# Shaping a nanobody against a nucleotidyltransferase domain

The target is a polymerase beta nucleotidyltransferase domain-containing protein, possibly just one domain of it.

Target sequence: MEKDLMSRIKKDFDFLRDKREVKAILLYGSYARNEQNIRSDIDICVVAPKLKTPKEFASLLGEIWRNVDANKYDVRIFEELPLYLKMEVIKNHEIIFSVNPYELSYYFYHYRKIWNDQSVNWFEKK

Its binding site spans helices, strands and loops. Charged residues, including Asp41, Asp43, Asp74 and Arg76, mix with greasier surfaces such as Leu61, Trp65 and Tyr84.

The binder is a nanobody of 114 residues.

Starting sequence: QVQLVESGGGLVQAEGSLRLSCLVSGDVLGLDNLGWYRQAPGKQREFVARIYSDGATFYADSVRGRFTISKDNSKKTLYLQMGSLQPEDTAVYYCRLRDLGTYWGQGTQVTVSS

Co-folded model of the target and the binder:
């Protein structure tokens, strides 16, 4: 008997734990905020820091969608997200799996600094 | 506020084609996770197709090769080209936008007769 939602999610995404490029798997969105309703998808974000190109993102997503129920889950790759969604993930998530939680924290902190440095406001309002 | 309005549904014979449209209106942050879902009578809503901001597309196995999702960012419009339609494709089709929140259209009925 599965004990909770987290246990089911961990089982469904277990196939990603052996992929070297995957450093973390996060629950985010309404389920992470405990705001889900009957129509809510379970939002999963996969952190793969070395992926950089749309082709690499599509390849990993393709493998995920071949193994994961698209009726239950909405899966995104952190590195492909627009910045405002990256910030939502950083702000509100639960860790399903992480290779190294301390490195993940540094990655998020470093990414917050990059976001602040890349603010369009100071470039466009001089 | 964000609104999604589907159109293009109707009655079509098996092996026929339809093109669904979904107009996105209001102040959206981006057209960055658009999809089509459908709900047949007596069944749960199911995923049909998804398109990401970078153009990558993914399909349910039941429609792969027959349906094509696309979008036109300048017109804020999502499309579903449906070919080789079968009676089991009969459903209400919904478009969905996922950004910080989730937005659904009202649905458009597609009926495929044998």

Every structure and every conclusion about binding here comes from computation, not measurement. Numbering runs sequentially along each chain, without an antibody scheme. Target residues are marked as such below, and all others are the binder's. Each variant is built on and compared with the baseline, the best design so far.

## The charged patch and its neighbors

Problem: Is the p.Asn33Asp, p.Gly55Asp variant predicted to bind better than the baseline, worse, or the same?

Solution: Far worse, with no reliable pose. In CDR1, Asn33 hydrogen-bonds to target Asp74, so an aspartate there probably sets acid against acid. Gly55 in CDR2 has no steady contact, though replacing it could also strain the loop.

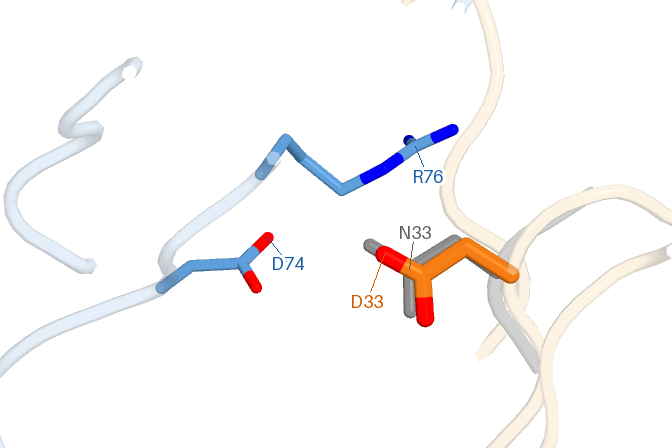
The p.Asn33Asp mutation near target Asp74 and Arg76, with the old side chain gray, the new one orange and target residues blue. Each close-up shows one of several predicted models, with close polar atoms joined by dashes; the description keeps to bonds found in a majority of the models.

Problem: Is the p.Asn33Arg, p.Arg50Gly variant expected to bind worse?

Solution: Yes, much worse, and its placement is uncertain. Arg50 in CDR2 lies against target Trp65 and forms a salt bridge with target Asp74. Glycine can do neither, and an arginine replacing the Asn33 hydrogen bond apparently cannot compensate.

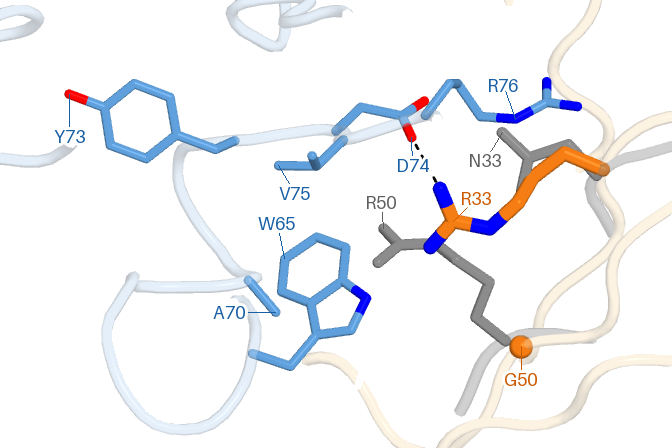
The p.Asn33Arg and p.Arg50Gly mutations near target Trp65, Asp74 and Arg76.

Problem: Does p.Asp32Asn with p.Phe58Leu weaken the predicted interaction?

Solution: Yes, greatly, and no dependable complex emerges. Asp32 in CDR1 pairs with target Arg76 and touches target Pro82, and asparagine lacks its charge. Phe58 in CDR2 covers target Leu61, Gly62 and Trp65, a surface that may suit a flat ring better than leucine. The two effects cannot be separated.

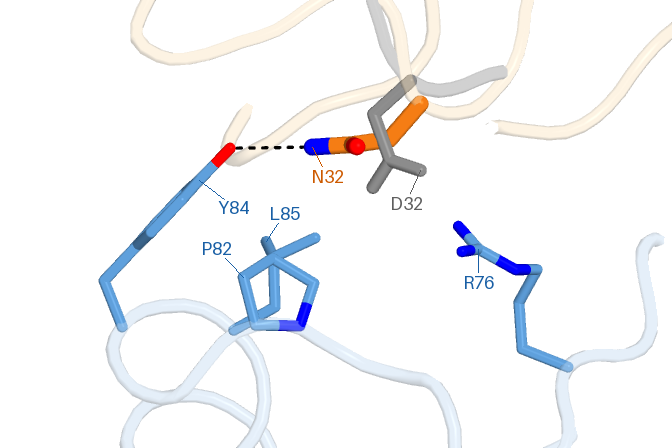
The p.Asp32Asn mutation near target Arg76 and Pro82.

Problem: Would you expect p.Gly30Leu with p.Arg98Leu to loosen the binder's hold?

Solution: Yes, the modelled hold loosens sharply, leaving no trustworthy pose. Arg98 in CDR3 forms a salt bridge with target Asp43, which leucine cannot supply. Gly30 in CDR1 only grazes target Tyr84, but its loop may not accommodate a side chain there.

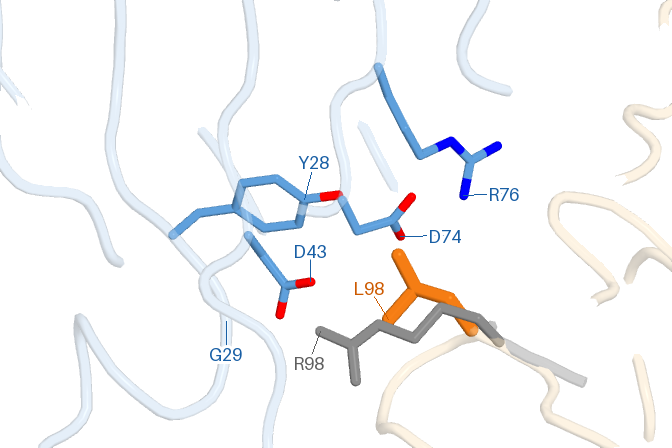
The p.Arg98Leu mutation near target Asp43, Asp74 and Arg76.

## The surfaces around target Tyr84 and Trp65

Problem: With p.Asn33Thr and p.Leu100Ile, is predicted binding tightened or loosened?

Solution: Tightened, by the look of it, and this variant becomes the baseline. Thr33 hydrogen-bonds to target Arg76 instead of Asp74. In CDR3, Ile100 keeps leucine's contacts with target Tyr84 and Glu88 and adds Leu85. Elsewhere, Asp99 gains a hydrogen bond to target Tyr84, Tyr52 leaves target Arg76, and Asp54 comes close to the like-charged target Glu80. A small, neutral polar residue plausibly suits position 33, between opposite charges, though neither mutation can claim the gain alone.

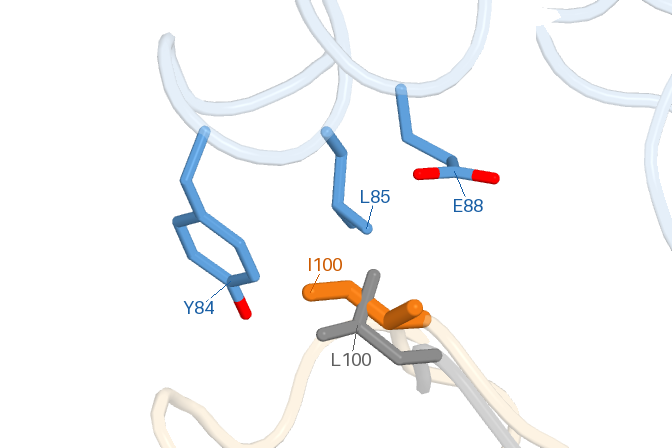
The p.Leu100Ile mutation near target Tyr84, Leu85 and Glu88.

Problem: After p.Phe58His and p.Asp99Ile, is the binder predicted to attach better than before?

Solution: No, far less well, and without a settled position. Histidine offers a smaller, more polar ring to the target's Leu61, Gly62 and Trp65. Isoleucine cannot reproduce the side-chain hydrogen bonding available to Asp99 beside target Tyr84. Either change could be responsible.

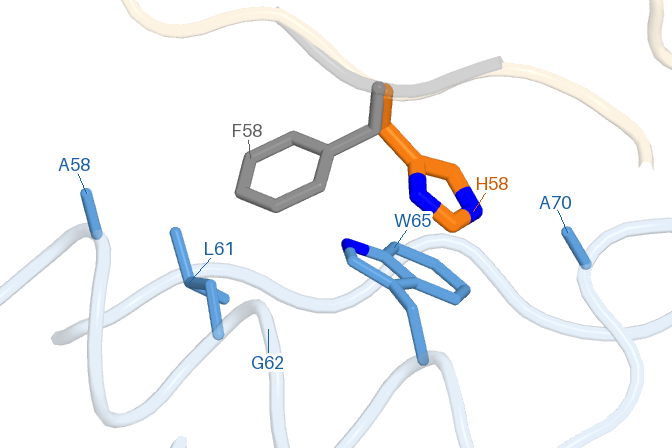
The p.Phe58His mutation near target Leu61, Gly62 and Trp65.

Problem: Does the p.Phe58Gln, p.Ile100Phe variant come out better, worse, or the same in predicted binding?

Solution: Much worse, with no convincing arrangement of the pair. Glutamine puts a polar group where Phe58 covers a greasy surface. Phenylalanine may be too bulky where Ile100 nestles against target Tyr84, Leu85 and Glu88. Every replacement of Phe58 has now accompanied a large drop, always with a second mutation.

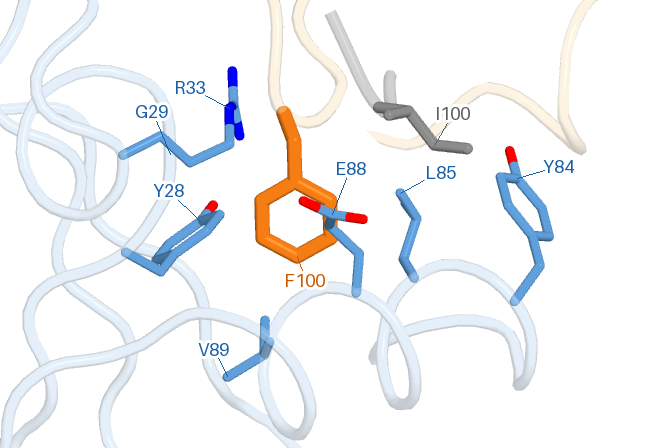
The p.Ile100Phe mutation, laid onto the earlier design's pose, near target Tyr84, Leu85 and Glu88.

Problem: Is the p.Leu29Pro, p.Ile100Leu variant going to bind worse in the model?

Solution: No, better, and both mutations carry forward. Pro29 in CDR1 rests on target Tyr84, as Leu29 does. The restored Leu100 keeps isoleucine's contacts with target Tyr84, Leu85 and Glu88, and Tyr52 returns to target Arg76. Such similar contacts explain little, although proline may steady the loop.

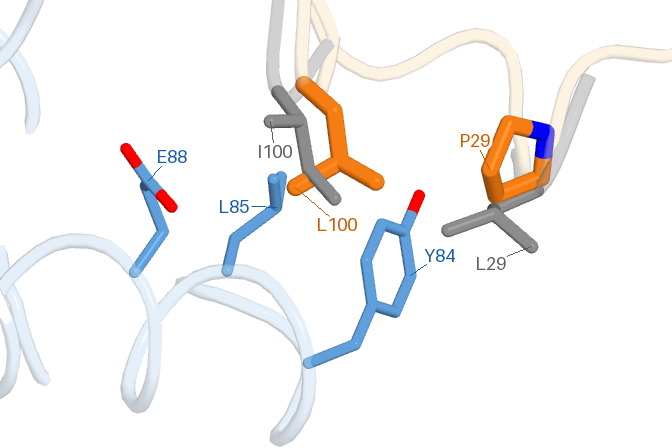
The p.Ile100Leu and p.Leu29Pro mutations near target Tyr84, Leu85 and Glu88.

Problem: Do p.Gly30Arg and p.Asp99Gly weaken the computed interaction?

Solution: Yes, severely, and the binding position becomes unclear. In this baseline, both the Gly30 backbone and Asp99 hydrogen-bond to target Tyr84. Arginine may distort CDR1, while glycine removes the side chain that Asp99 sets against the tyrosine.

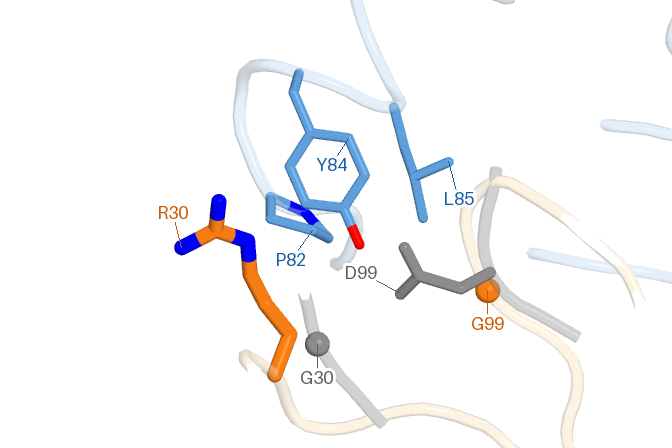
The p.Asp99Gly and p.Gly30Arg mutations near target Pro82, Tyr84 and Leu85.

## CDR2 and the neighboring loops

Problem: Would you expect p.Tyr52Leu with p.Leu100Tyr to loosen the hold?

Solution: Yes, it is predicted to loosen greatly, with no credible pose. Tyr52 in CDR2 lies against target Leu61 and Arg76 and hydrogen-bonds to target Trp65 and the target's Val75 backbone. Leucine has neither its ring nor its hydroxyl. Tyrosine at 100, like phenylalanine, may crowd a spot that suits aliphatic side chains.

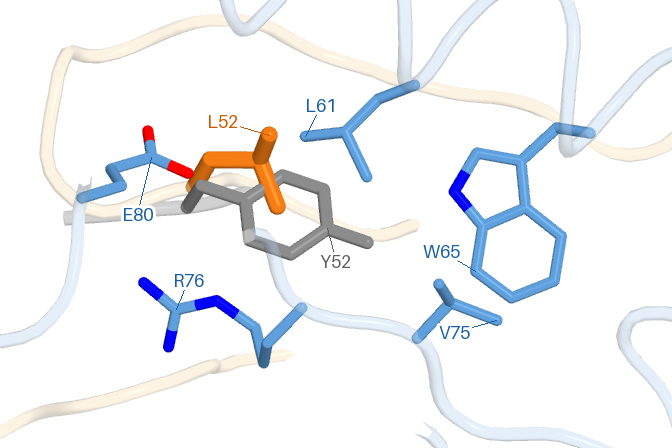
The p.Tyr52Leu mutation, laid onto the earlier design's pose, near target Leu61, Trp65, Val75 and Arg76.

Problem: With p.Pro29Trp and p.Ala56Val, is modelled binding tightened or loosened?

Solution: Loosened considerably, it appears, and the binder cannot be placed with confidence. Tryptophan is much larger than the Pro29 that sits on target Tyr84. Ala56 in CDR2 only brushes target Ala58, and valine adds bulk there too. Crowding is possible, but the contacts do not settle the cause.

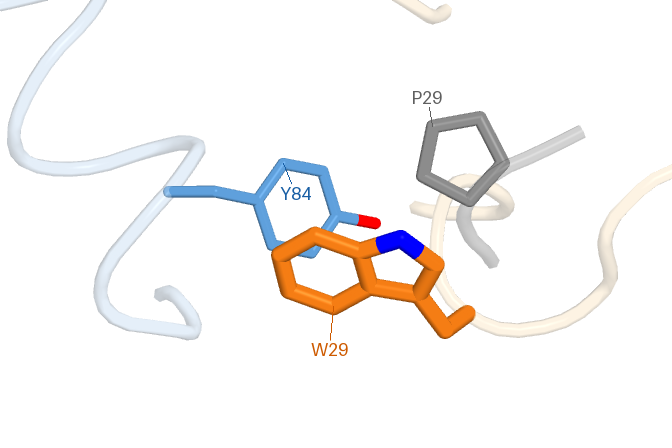
The p.Pro29Trp mutation, laid onto the earlier design's pose, near target Tyr84.

Problem: After p.Tyr52Trp and p.Asp54His, does the binder attach better in the prediction?

Solution: No, much less well. His54 in CDR2 still touches target Pro54 and replaces the like-charge approach to target Glu80 with a hydrogen bond. Trp52, however, lies against target Leu61 and Trp65 without tyrosine's hydrogen bonds or its contact with target Arg76. Phe58 also loses target Leu61 and Gly62. These losses seem to outweigh the gains, which include a salt bridge from Arg98 to target Asp74.

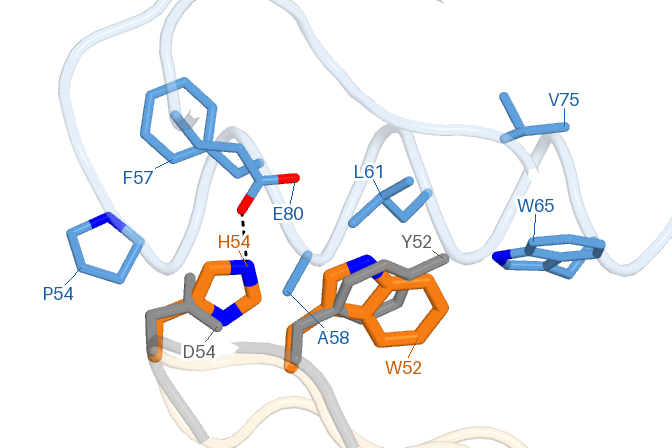
The p.Tyr52Trp and p.Asp54His mutations near target Pro54, Leu61, Trp65 and Glu80.

Problem: Is predicted binding better, worse, or the same for the p.Tyr52Phe, p.Asp54Pro variant?

Solution: Far worse. Phe52, lacking only the hydroxyl, keeps just the contact with target Leu61. The new proline touches target Pro54 and removes the acid near target Glu80. Arg98 again gains target Asp74, but Asp32 loses target Arg76 and Leu85, and Phe58 loses target Leu61. The hydroxyl looks important, though proline could also reshape CDR2.

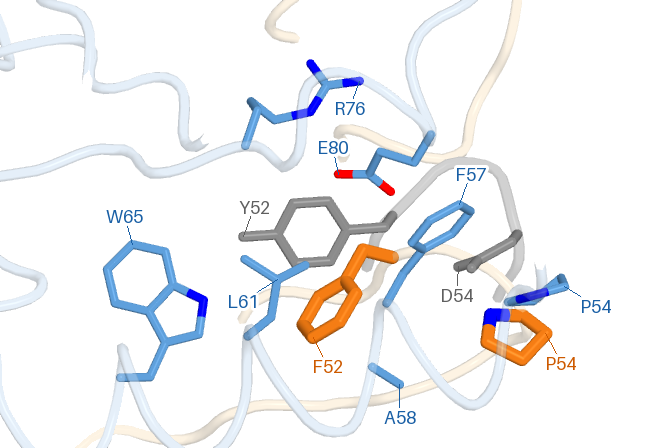
The p.Tyr52Phe and p.Asp54Pro mutations near target Pro54, Leu61, Trp65 and Glu80.

Problem: Is the p.Tyr52Gly, p.Arg98Asp variant expected to bind worse?

Solution: Yes, by a wide margin, and no reliable complex forms in the model. Glycine removes the ring and hydroxyl of Tyr52. Aspartate at 98 probably turns the attraction to target Asp43 into repulsion.

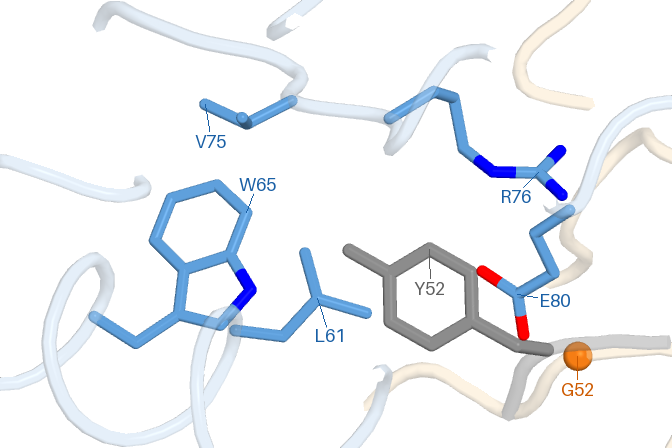
The p.Tyr52Gly mutation, laid onto the earlier design's pose, near target Leu61, Trp65, Val75 and Arg76.

Problem: Does p.Pro29Asp with p.Asp99Asn weaken the modelled interaction?

Solution: Yes, it weakens it greatly. Asp29 has no steady contact where proline rests on target Tyr84. Asn99 loses the hydrogen bond to that tyrosine and only skims it and target Leu85, while Asp32 also leaves target Leu85. The tyrosine seems to favor a nonpolar neighbor at 29 and a charged hydrogen-bond acceptor at 99.

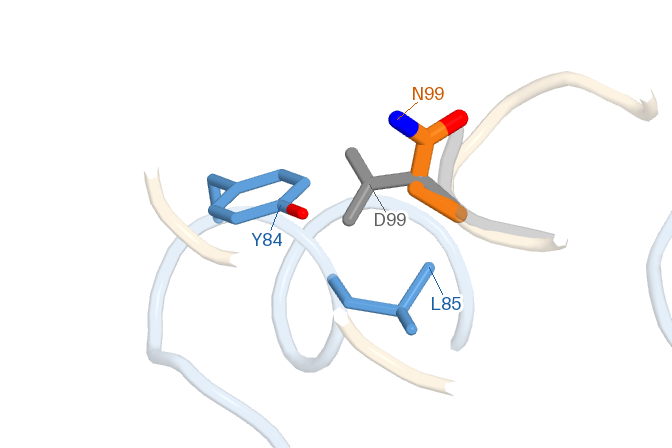
The p.Asp99Asn mutation near target Tyr84 and Leu85.

Problem: Would you expect p.Asp32Gly with p.Asp54Phe to loosen the hold?

Solution: No, the predicted hold tightens, and this variant becomes the baseline. Asp54 touches target Pro54 and sits near target Glu80, whereas Phe54 spreads across the target's Pro54, Phe57, Ala58, Leu61 and Glu80. Ser53 gains a hydrogen bond to target Glu80, Ala56 settles on target Ala58, and framework Arg45 is no longer near the like-charged target Arg39. Gly32 gives up the salt bridge to target Arg76 and the contact with target Leu85, so both are dispensable here. Covering a greasy patch while removing a repulsion is the likely benefit, though the mutations are not tested apart.

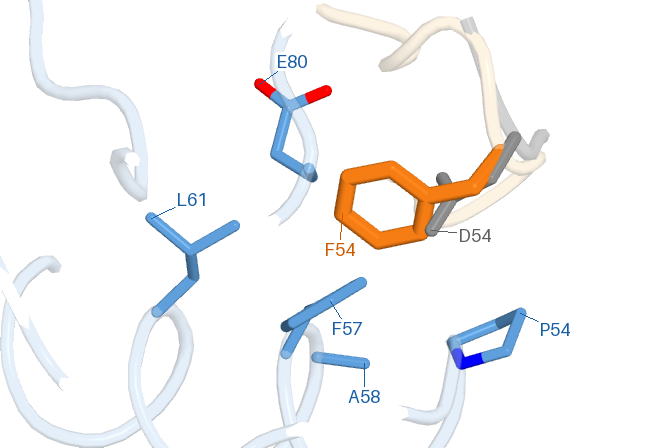
The p.Asp54Phe mutation near target Pro54, Phe57, Ala58, Leu61 and Glu80.

## The whole interface

This last variant is the best overall, with a confidently modelled interface and far better predicted binding than the start. It carries p.Leu29Pro, p.Asp32Gly, p.Asn33Thr and p.Asp54Phe.

Final sequence: QVQLVESGGGLVQAEGSLRLSCLVSGDVPGLGTLGWYRQAPGKQREFVARIYSFGATFYADSVRGRFTISKDNSKKTLYLQMGSLQPEDTAVYYCRLRDLGTYWGQGTQVTVSS

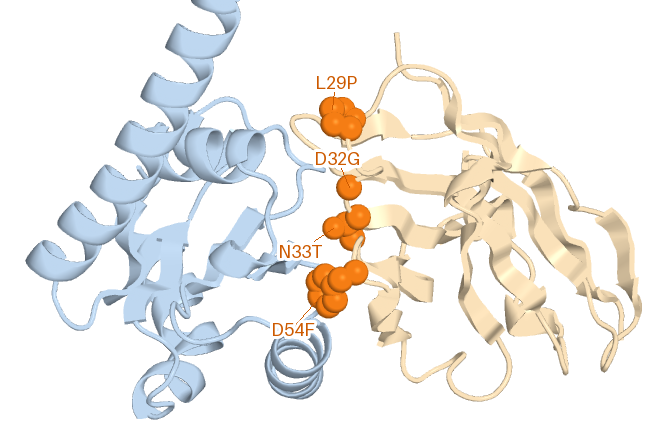
The final complex, with the target pale blue, the binder pale orange and side chains that differ from the start as orange spheres.

So what does this target want? Because the mutations come in pairs, each preference is an inference. The predictions favor aromatic rings in CDR2: phenylalanine at 54 and 58 over the target's helical surface, and tyrosine at 52 with its hydrogen bonds to target Trp65 and Val75. They favor keeping arginines at 50, 96 and 98 opposite target Asp74, Asp41 and Asp43, although Arg96 is never varied. Nor is framework Phe47, which contacts target Ala70 and Asn71. Position 33 appears to suit a small, neutral hydrogen-bonding residue such as threonine.

Around target Tyr84, the predictions favor compact, nonpolar proline at 29, glycine at 30, aspartate at 99, and leucine or isoleucine at 100. They argue against acids facing the target's acids, large rings at 29 or 100, and any loss of the Tyr52 hydroxyl or the Phe58 ring.